User: What chemical problem does Mycoplasmopsis pulmonis small ribosomal subunit protein uS10 pose for a nanobody?

Target: MKKEKLAMKFKSFDHKLVDDAVKKVLILASKEKIDYSGPIPLPTKREIFTILRSVHVNKKSREQFERRTYKRFIVFNNPGPKFVEILKRTEMPAGVEVEFKVK

Starting nanobody: QVQLVESGGGLVQAGGSLRLSCAASRSMLRILLIGWYRQAPGKQRELVADILIDGTTRYADSVKGRFTIARDNAKNTAYLQMNSLKPEDTAVYYCNAIYDGYSLEDLWGQGTQVTVSS

Structure prediction before any mutation:
């Protein structure tokens, strides 16, 4: 039997959505009695946009906007094929991107 | 294209020590999990130890207290210090990592032979 691990990475622009998605998956893992490591926060991606705001003499000519991508990582140990199928069929909240790799 | 290059294997007497290295061709800051598996002839591959990017470690029961895993992000290298080696530790040791590239990637080194003589 090959050693199996399931790695999951979660991304969202909303930290509450990403944490809710993680919680949902961990509840499923608890029901199936799957051992896991994490969740760990990965570095937040920051994107800065500079735009011109106004041409009025008494107004600022530039503004910066920031968008953050929040990320979390979990590894499930020896998940088995049943748990992998459960996760593949599980619907994640809108606005959360999930990637997983079985090894 | 990320590669894992393993070194440090060889022949050692029982009770001796070896230190395995696994050098990554890209930044260790994108390696979320790295560790070693081992496979002895006629046996299934088993996890020996791994370490998460946050420093959390895990060890197989058979090696606890004897092996230590560490990561050195500045040198892009992970290390497995193997002390008090036993003939039962004889195996090919494979470095394995989960890399956070465009997508998650499961990376394997080529393997290094560790032989412990009695």
């Amino acid at each position: 039997m090959k050693k199996e691990k399931l790695a999951m990475k979660f991304k969202s622009f909303d930290h509450k959505l990403v944490d809710d998605a993680v919680k949902k998956v961990l509840i499923l893992a608890s029901k199936e009695k799957i051992d896991y490591s994490g969740p760990i926060p990965l570095p937040t991606k920051r994107e800065i946009f500079t735009i011109l705001r106004s041409v009025h003499v008494n107004k600022k000519s530039r503004e910066q906007f920031e968008r953050r991508t929040y990320k979390r990582f979990i590894v499930f140990n020896n998940p088995g094929p049943k748990f992998v199928e459960i996760l593949k069929r599980t619907e994640m909240p809108a606005g959360v991107e999930v990637e997983f790799k079985v090894k | 294209q990320v590669q894992l290059v393993e070194s440090g294997g060889g022949l050692v007497q029982a009770g001796g020590s070896l230190r395995l290295s696994c050098a990554a061709s890209r930044s260790m800051l994108r390696i979320l999990l790295i560790g070693w598996y081992r496979q002895a002839p006629g046996k299934q591959r088993e996890l020996v130890a791994d370490i998460l990017i946050d420093g959390t470690t895990r060890y197989a029961d058979s090696v606890k207290g004897r092996f230590t895993i560490a990561r050195d992000n500045a040198k892009n290298t992970a290390y497995l210090q193997m002390n008090s080696l036993k003939p039962e530790d004889t195996a090919v040791y494979y470095c394995n990592a989960i890399y956070d590239g465009y997508s998650l990637e499961d990376l394997w080194g080529q393997g290094t032979q560790v032989t412990v003589s009695s």

Model: The site is a stretch of strands and loops where lysines surround the target's hydrophobic I40, L42, F73 and V75, so a binder faces both positive charge and exposed grease. Numbering runs sequentially along each chain, without an antibody scheme. Every structure and outcome here is computed, with nothing measured.

User: Each round modifies the best design so far and is compared with it. What does D50W+R58N+I98Y do?

Model: Predicted affinity falls sharply. In CDR2, D50 pairs with target K5 and R58 hydrogen-bonds to target N77; I98 in CDR3 rests against target F73 and K103. The variant has no reliable placement. Lost charge pairing or added bulk could be responsible.

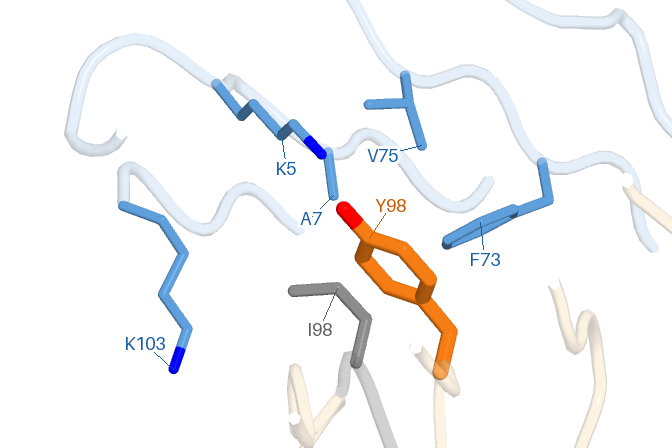
I98Y near target K5, F73, V75 and K103, with the old side chain gray, the new orange and the target blue. Dashes in these pictures mark polar contacts in a single prediction; the text goes by what most predictions agree on, which may be fewer bonds.

User: And D50T+D106A?

Model: It is expected to hurt badly, leaving the binding mode uncertain. Both swaps remove salt bridges, D50's to target K5 and CDR3 D106's to target K103, plausibly a heavy cost on this positive surface.

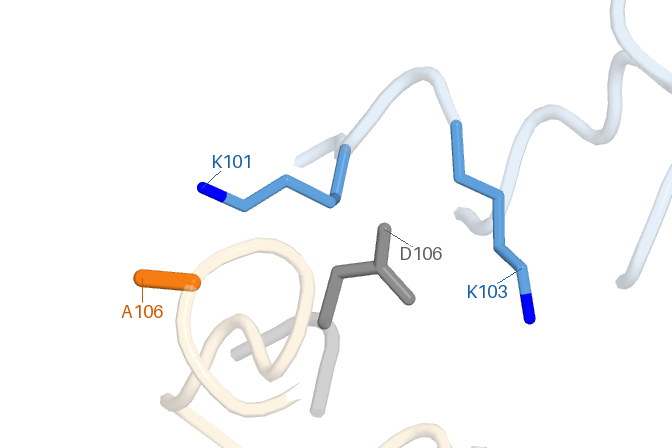
D106A, overlaid on the earlier pose, beside target K101 and K103.

User: What about L32Y+S103F?

Model: This is computed to be strongly unfavorable. L32 in CDR1 nestles against target L42 and F73, while S103 in CDR3 only grazes target E99. The aromatics may be too large, but no trustworthy complex emerges to show it.

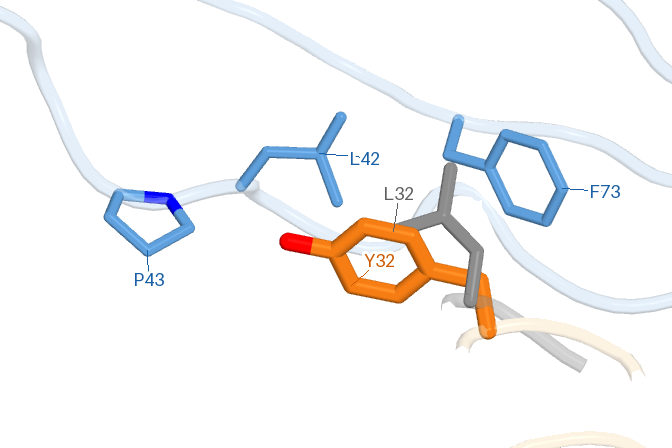
L32Y near target L42, P43 and F73.

User: How does L32W+D50N+S103K fare?

Model: It is predicted to impair binding severely, with no dependable pose. It enlarges L32, neutralizes the partner of target K5 and adds positive charge facing a lysine-rich surface. Any of these could matter.

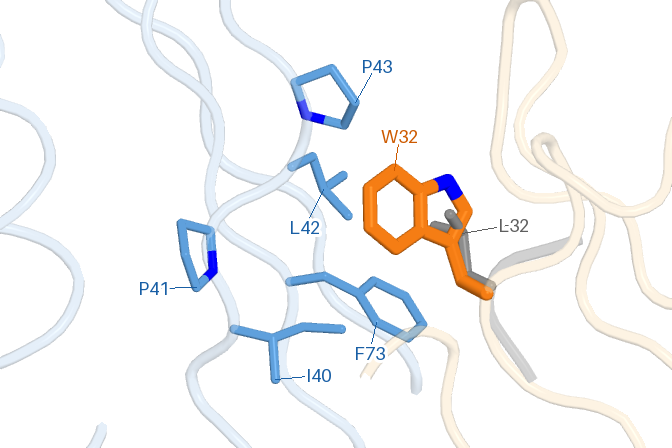
L32W, overlaid on the earlier pose, near target I40, L42 and F73.

User: L104I by itself?

Model: Predicted affinity falls. L104 in CDR3 lies against target A7, K9, E99 and K101, with a backbone hydrogen bond to E99. Isoleucine keeps all that and reaches target F100, but binder D100 stops nestling against target K9. New polar contacts also appear, so the cause is unclear.

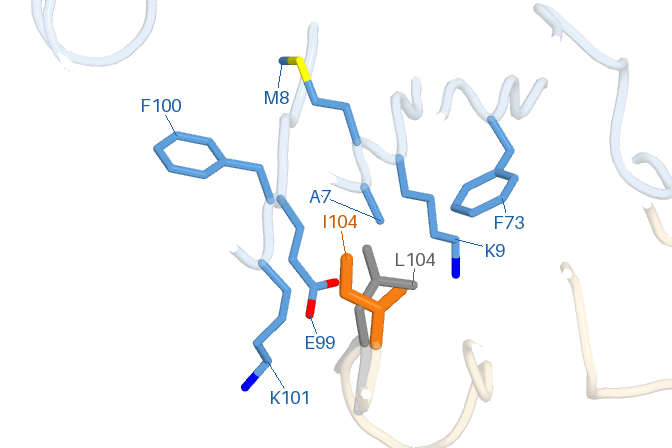
L104I among target A7, K9, E99, F100 and K101.

User: L32I+S103N+D106A?

Model: The set is predicted to diminish binding greatly, and its placement is unresolved. Alanine cannot bridge to target K103, and isoleucine reshapes the contact with target L42 and F73. No swap can be singled out.

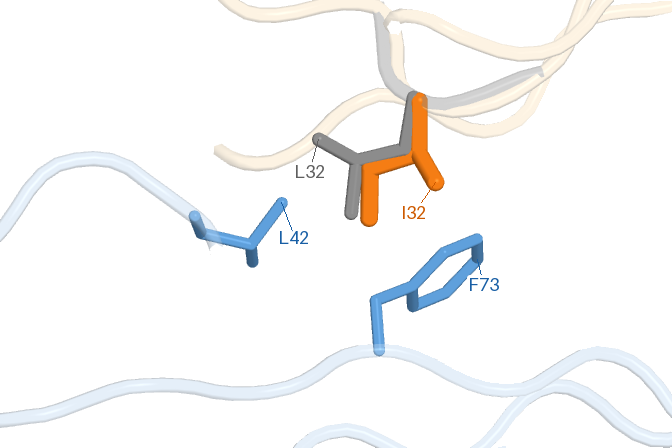
L32I, overlaid on the earlier pose, beside target L42 and F73.

User: What happens with N96R+D100K+L104Q?

Model: It is expected to hurt greatly, and no credible pose remains. In CDR3, N96 hydrogen-bonds to target K103 and D100 pairs with target K9. Positive replacements probably repel those lysines, while glutamine makes position 104 polar.

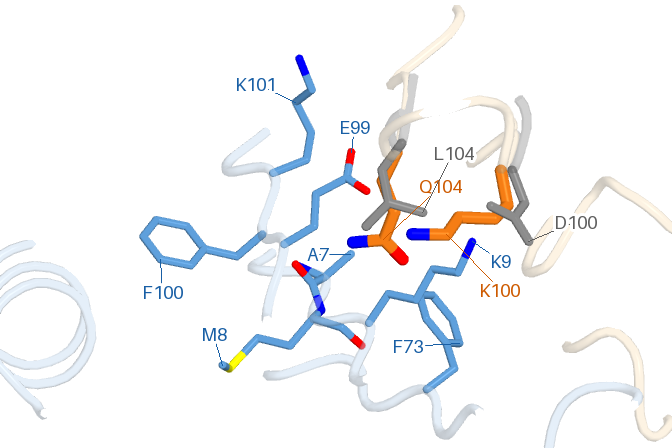
L104Q and D100K, overlaid on the earlier pose, near target K9, E99 and K101.

User: L29S+I34V+T56S?

Model: Predicted affinity is about unchanged. These CDR1 and CDR2 positions make no lasting target contact before or after. Elsewhere, D50 loses its bridge to target K5 while framework R45 gains one to target E4, so some polar contacts appear exchangeable.

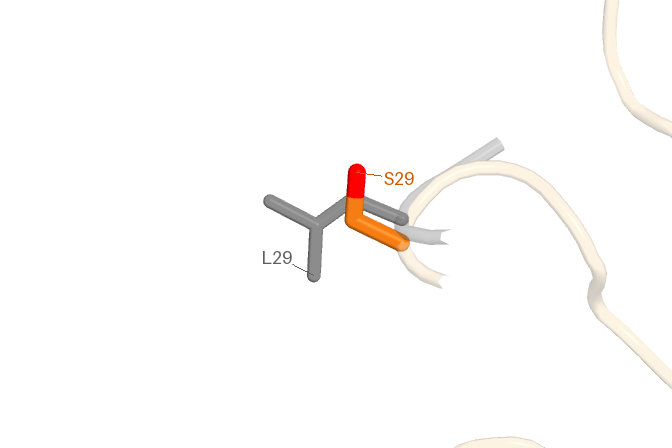
L29S, with no target residue near enough to draw.

User: And D50L+D106E?

Model: That is computed to be highly unfavorable, with no settled pose. Leucine cannot pair with target K5. Glutamate retains the charge that suits target K103 but is longer, and its own effect is unknown.

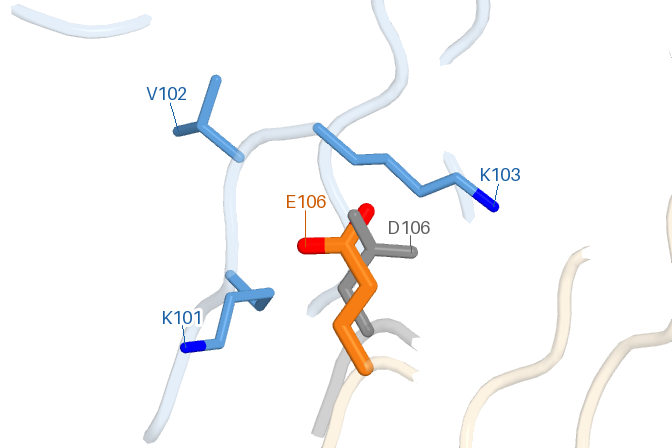
D106E, overlaid on the earlier pose, near target K101, V102 and K103.

User: E105Q?

Model: It is computed to be roughly neutral. E105 in CDR3 only brushes target K101, and glutamine makes no consistent contact, so this charge seems dispensable. The starting nanobody remains the best design so far.

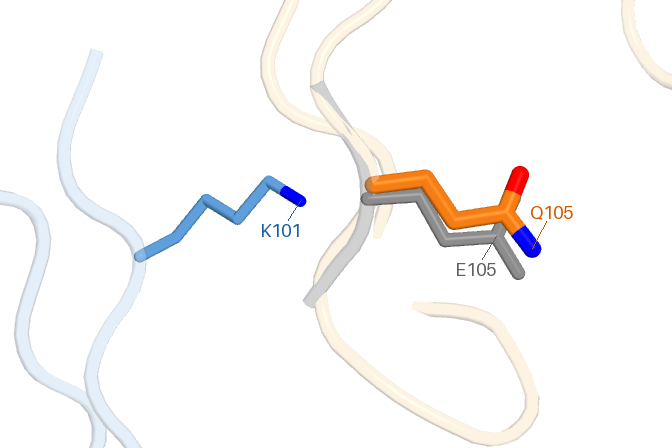
E105Q beside target K101.

User: What does L32N do?

Model: Predicted affinity falls steeply, and the complex cannot be placed reliably. This lone swap puts a similarly sized amide against target L42 and F73, suggesting that leucine's hydrophobic surface matters there.

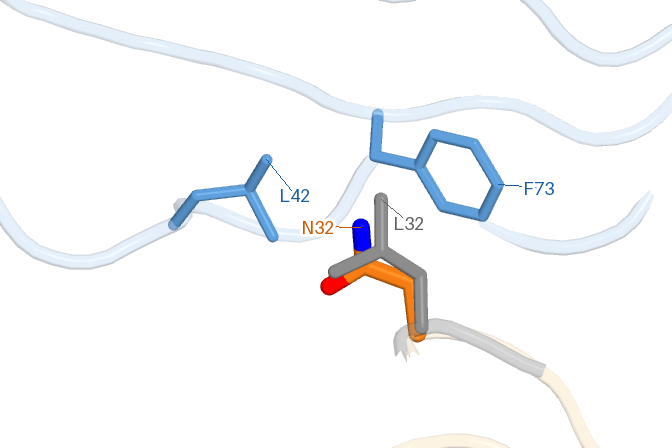
L32N, overlaid on the earlier pose, facing target L42 and F73.

User: How about Y102D?

Model: It is predicted to boost binding and is carried forward. Neither residue at this CDR3 position holds a steady target contact, so contacts don't explain the gain. Longer-range attraction to the target's lysines is one possibility.

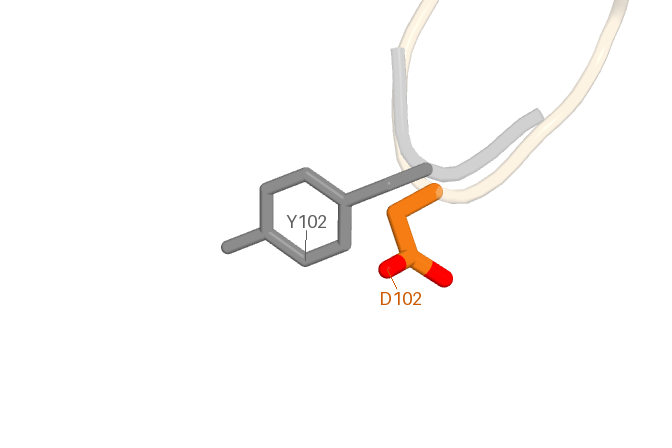
Y102D, with no target residue near enough to draw.

User: D54N+R58K?

Model: The pair is expected to help, and both swaps stay. Position 54 in CDR2 still touches target I40, now without a charge beside that hydrophobe. In the current design, R58 bridges to target D35, touches target N77 and sits near target K5; lysine keeps just the bridge, perhaps easing repulsion. Either swap could deserve the credit.

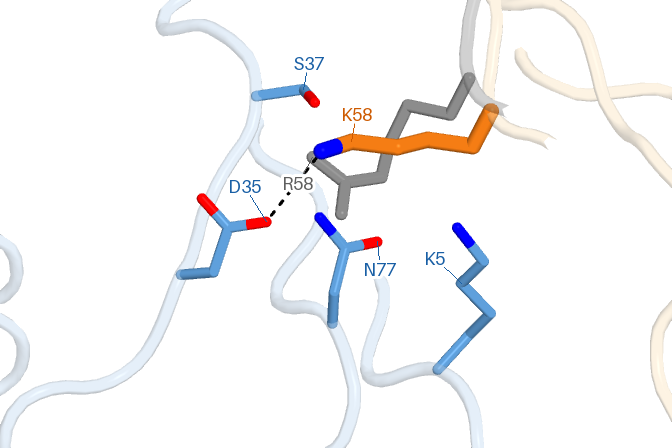
R58K among target K5, D35, S37 and N77.

User: What about L104N?

Model: It is predicted to impair binding markedly. Asparagine keeps leucine's contacts and adds a hydrogen bond to target K9, though binder L33 leaves target V75. Possibly an amide is a poor substitute for a hydrocarbon against the lysines' aliphatic stems.

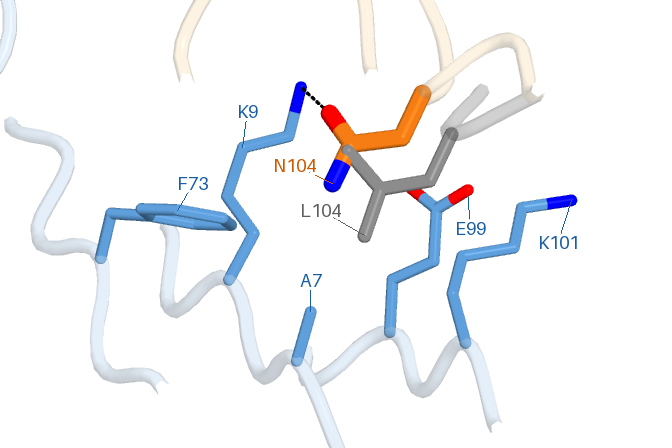
L104N near target K9, F73, E99 and K101.

User: I53L+L104G?

Model: Predicted affinity falls a long way, leaving no convincing pose. Glycine removes the side chain lying against target K9, E99 and K101 and may loosen the loop. Reshaping I53, which meets target I40 from CDR2, could also contribute.

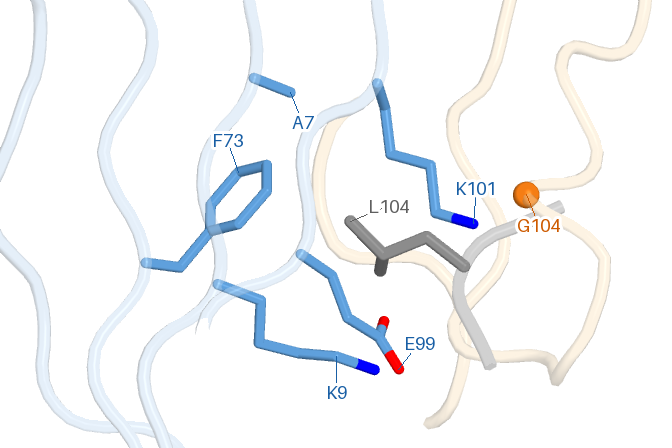
L104G near target K9, F73, E99 and K101.

User: L52F+N96H?

Model: This is computed to be very unfavorable. Phenylalanine keeps CDR2 L52's contacts with target S37, I40, F73 and V75 and adds G38. Histidine trades the hydrogen bond to target K103 for contact with target K5. Binder L47, I53 and I98 all lose contacts, suggesting that extra bulk shifts the fit.

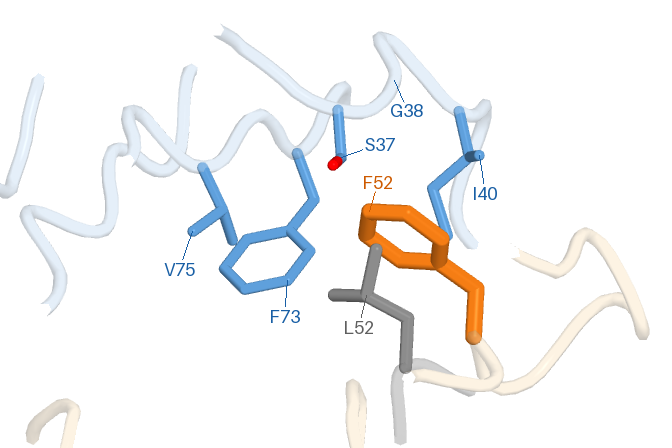
L52F among target S37, G38, I40, F73 and V75.

User: And L32I+D106T?

Model: It is predicted to diminish binding substantially. Isoleucine still meets target L42 and F73, whereas threonine loses the bridge to target K103 and only skims target K101 and V102. The lost bridge is the likelier cause, though neither swap is isolated.

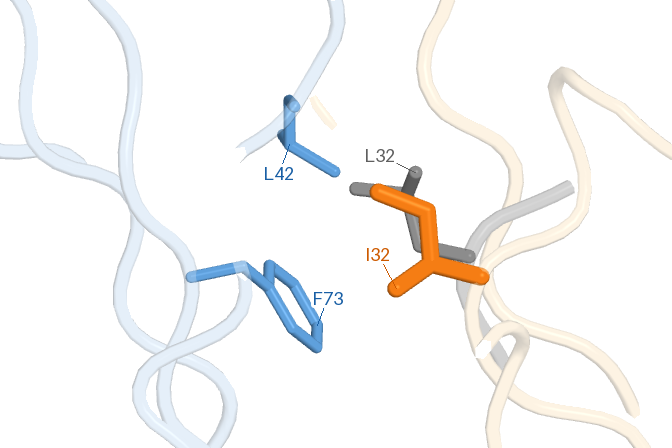
L32I against target L42 and F73.

User: L33Y+I98N+L104I?

Model: Together they are predicted to improve binding, and all are kept. In CDR1, L33 touches only target V75, while tyrosine also spans target K5, F73 and K103. N98 replaces nonpolar contact with target K101 and K103 with a hydrogen bond to K103. I104 keeps leucine's contacts and adds target F73. Binder D100 also gains a bridge to target K71. L104I alone is computed to hurt the starting design, so it may depend on context or be outweighed here.

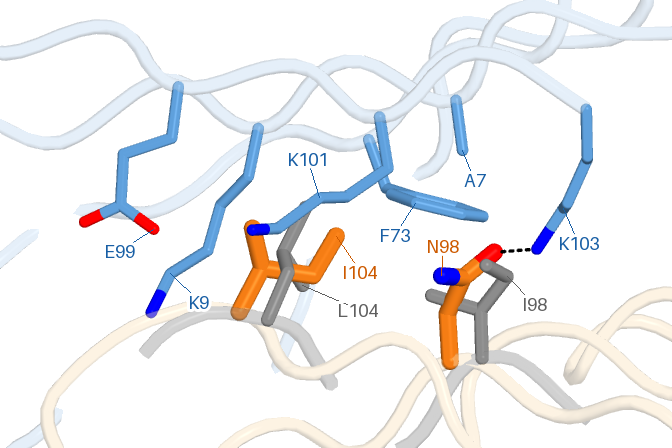
L104I and I98N near target K9, F73, E99, K101 and K103.

User: Which design comes out best, and what does this target want?

Model: The best carries L33Y+D54N+R58K+I98N+Y102D+L104I, with a confidently modelled interface and predicted binding far above the start.

Final nanobody: QVQLVESGGGLVQAGGSLRLSCAASRSMLRILYIGWYRQAPGKQRELVADILINGTTKYADSVKGRFTIARDNAKNTAYLQMNSLKPEDTAVYYCNANYDGDSIEDLWGQGTQVTVSS

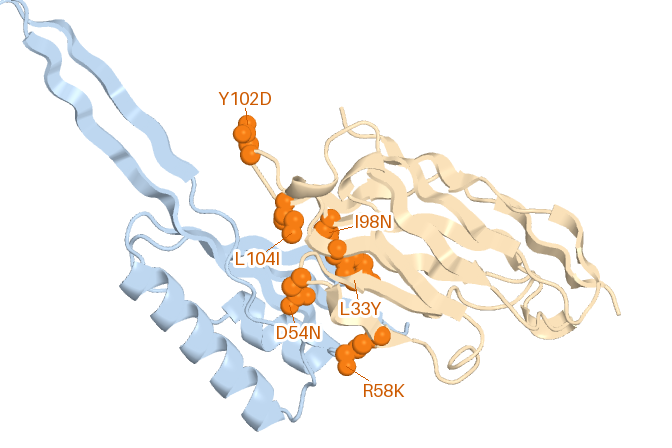
The final complex, with the target pale blue, the binder pale orange and the changed side chains as orange spheres.

The predictions favor a hydrophobic center ringed by partners for lysines. On the binder, that means leucine at 32 against target L42 and F73, aliphatic residues at 52 and 53 against target I40, and leucine or isoleucine at 104, its backbone bonded to target E99. Aspartates at 50, 100 and 106 meet target K5, K9 and K103, and asparagine at 96 also meets K103, although these positions are changed only in combinations.

Aspartate at 102 is favored on its own. Tyrosine at 33, asparagines at 54 and 98, and lysine at 58 facing target D35 are favored within their groups. The predictions argue against asparagine at 32 or 104 and, less directly, against removing the bridging aspartates, aiming positive charge at the target's lysines, or adding bulk at 32, 52 or 96.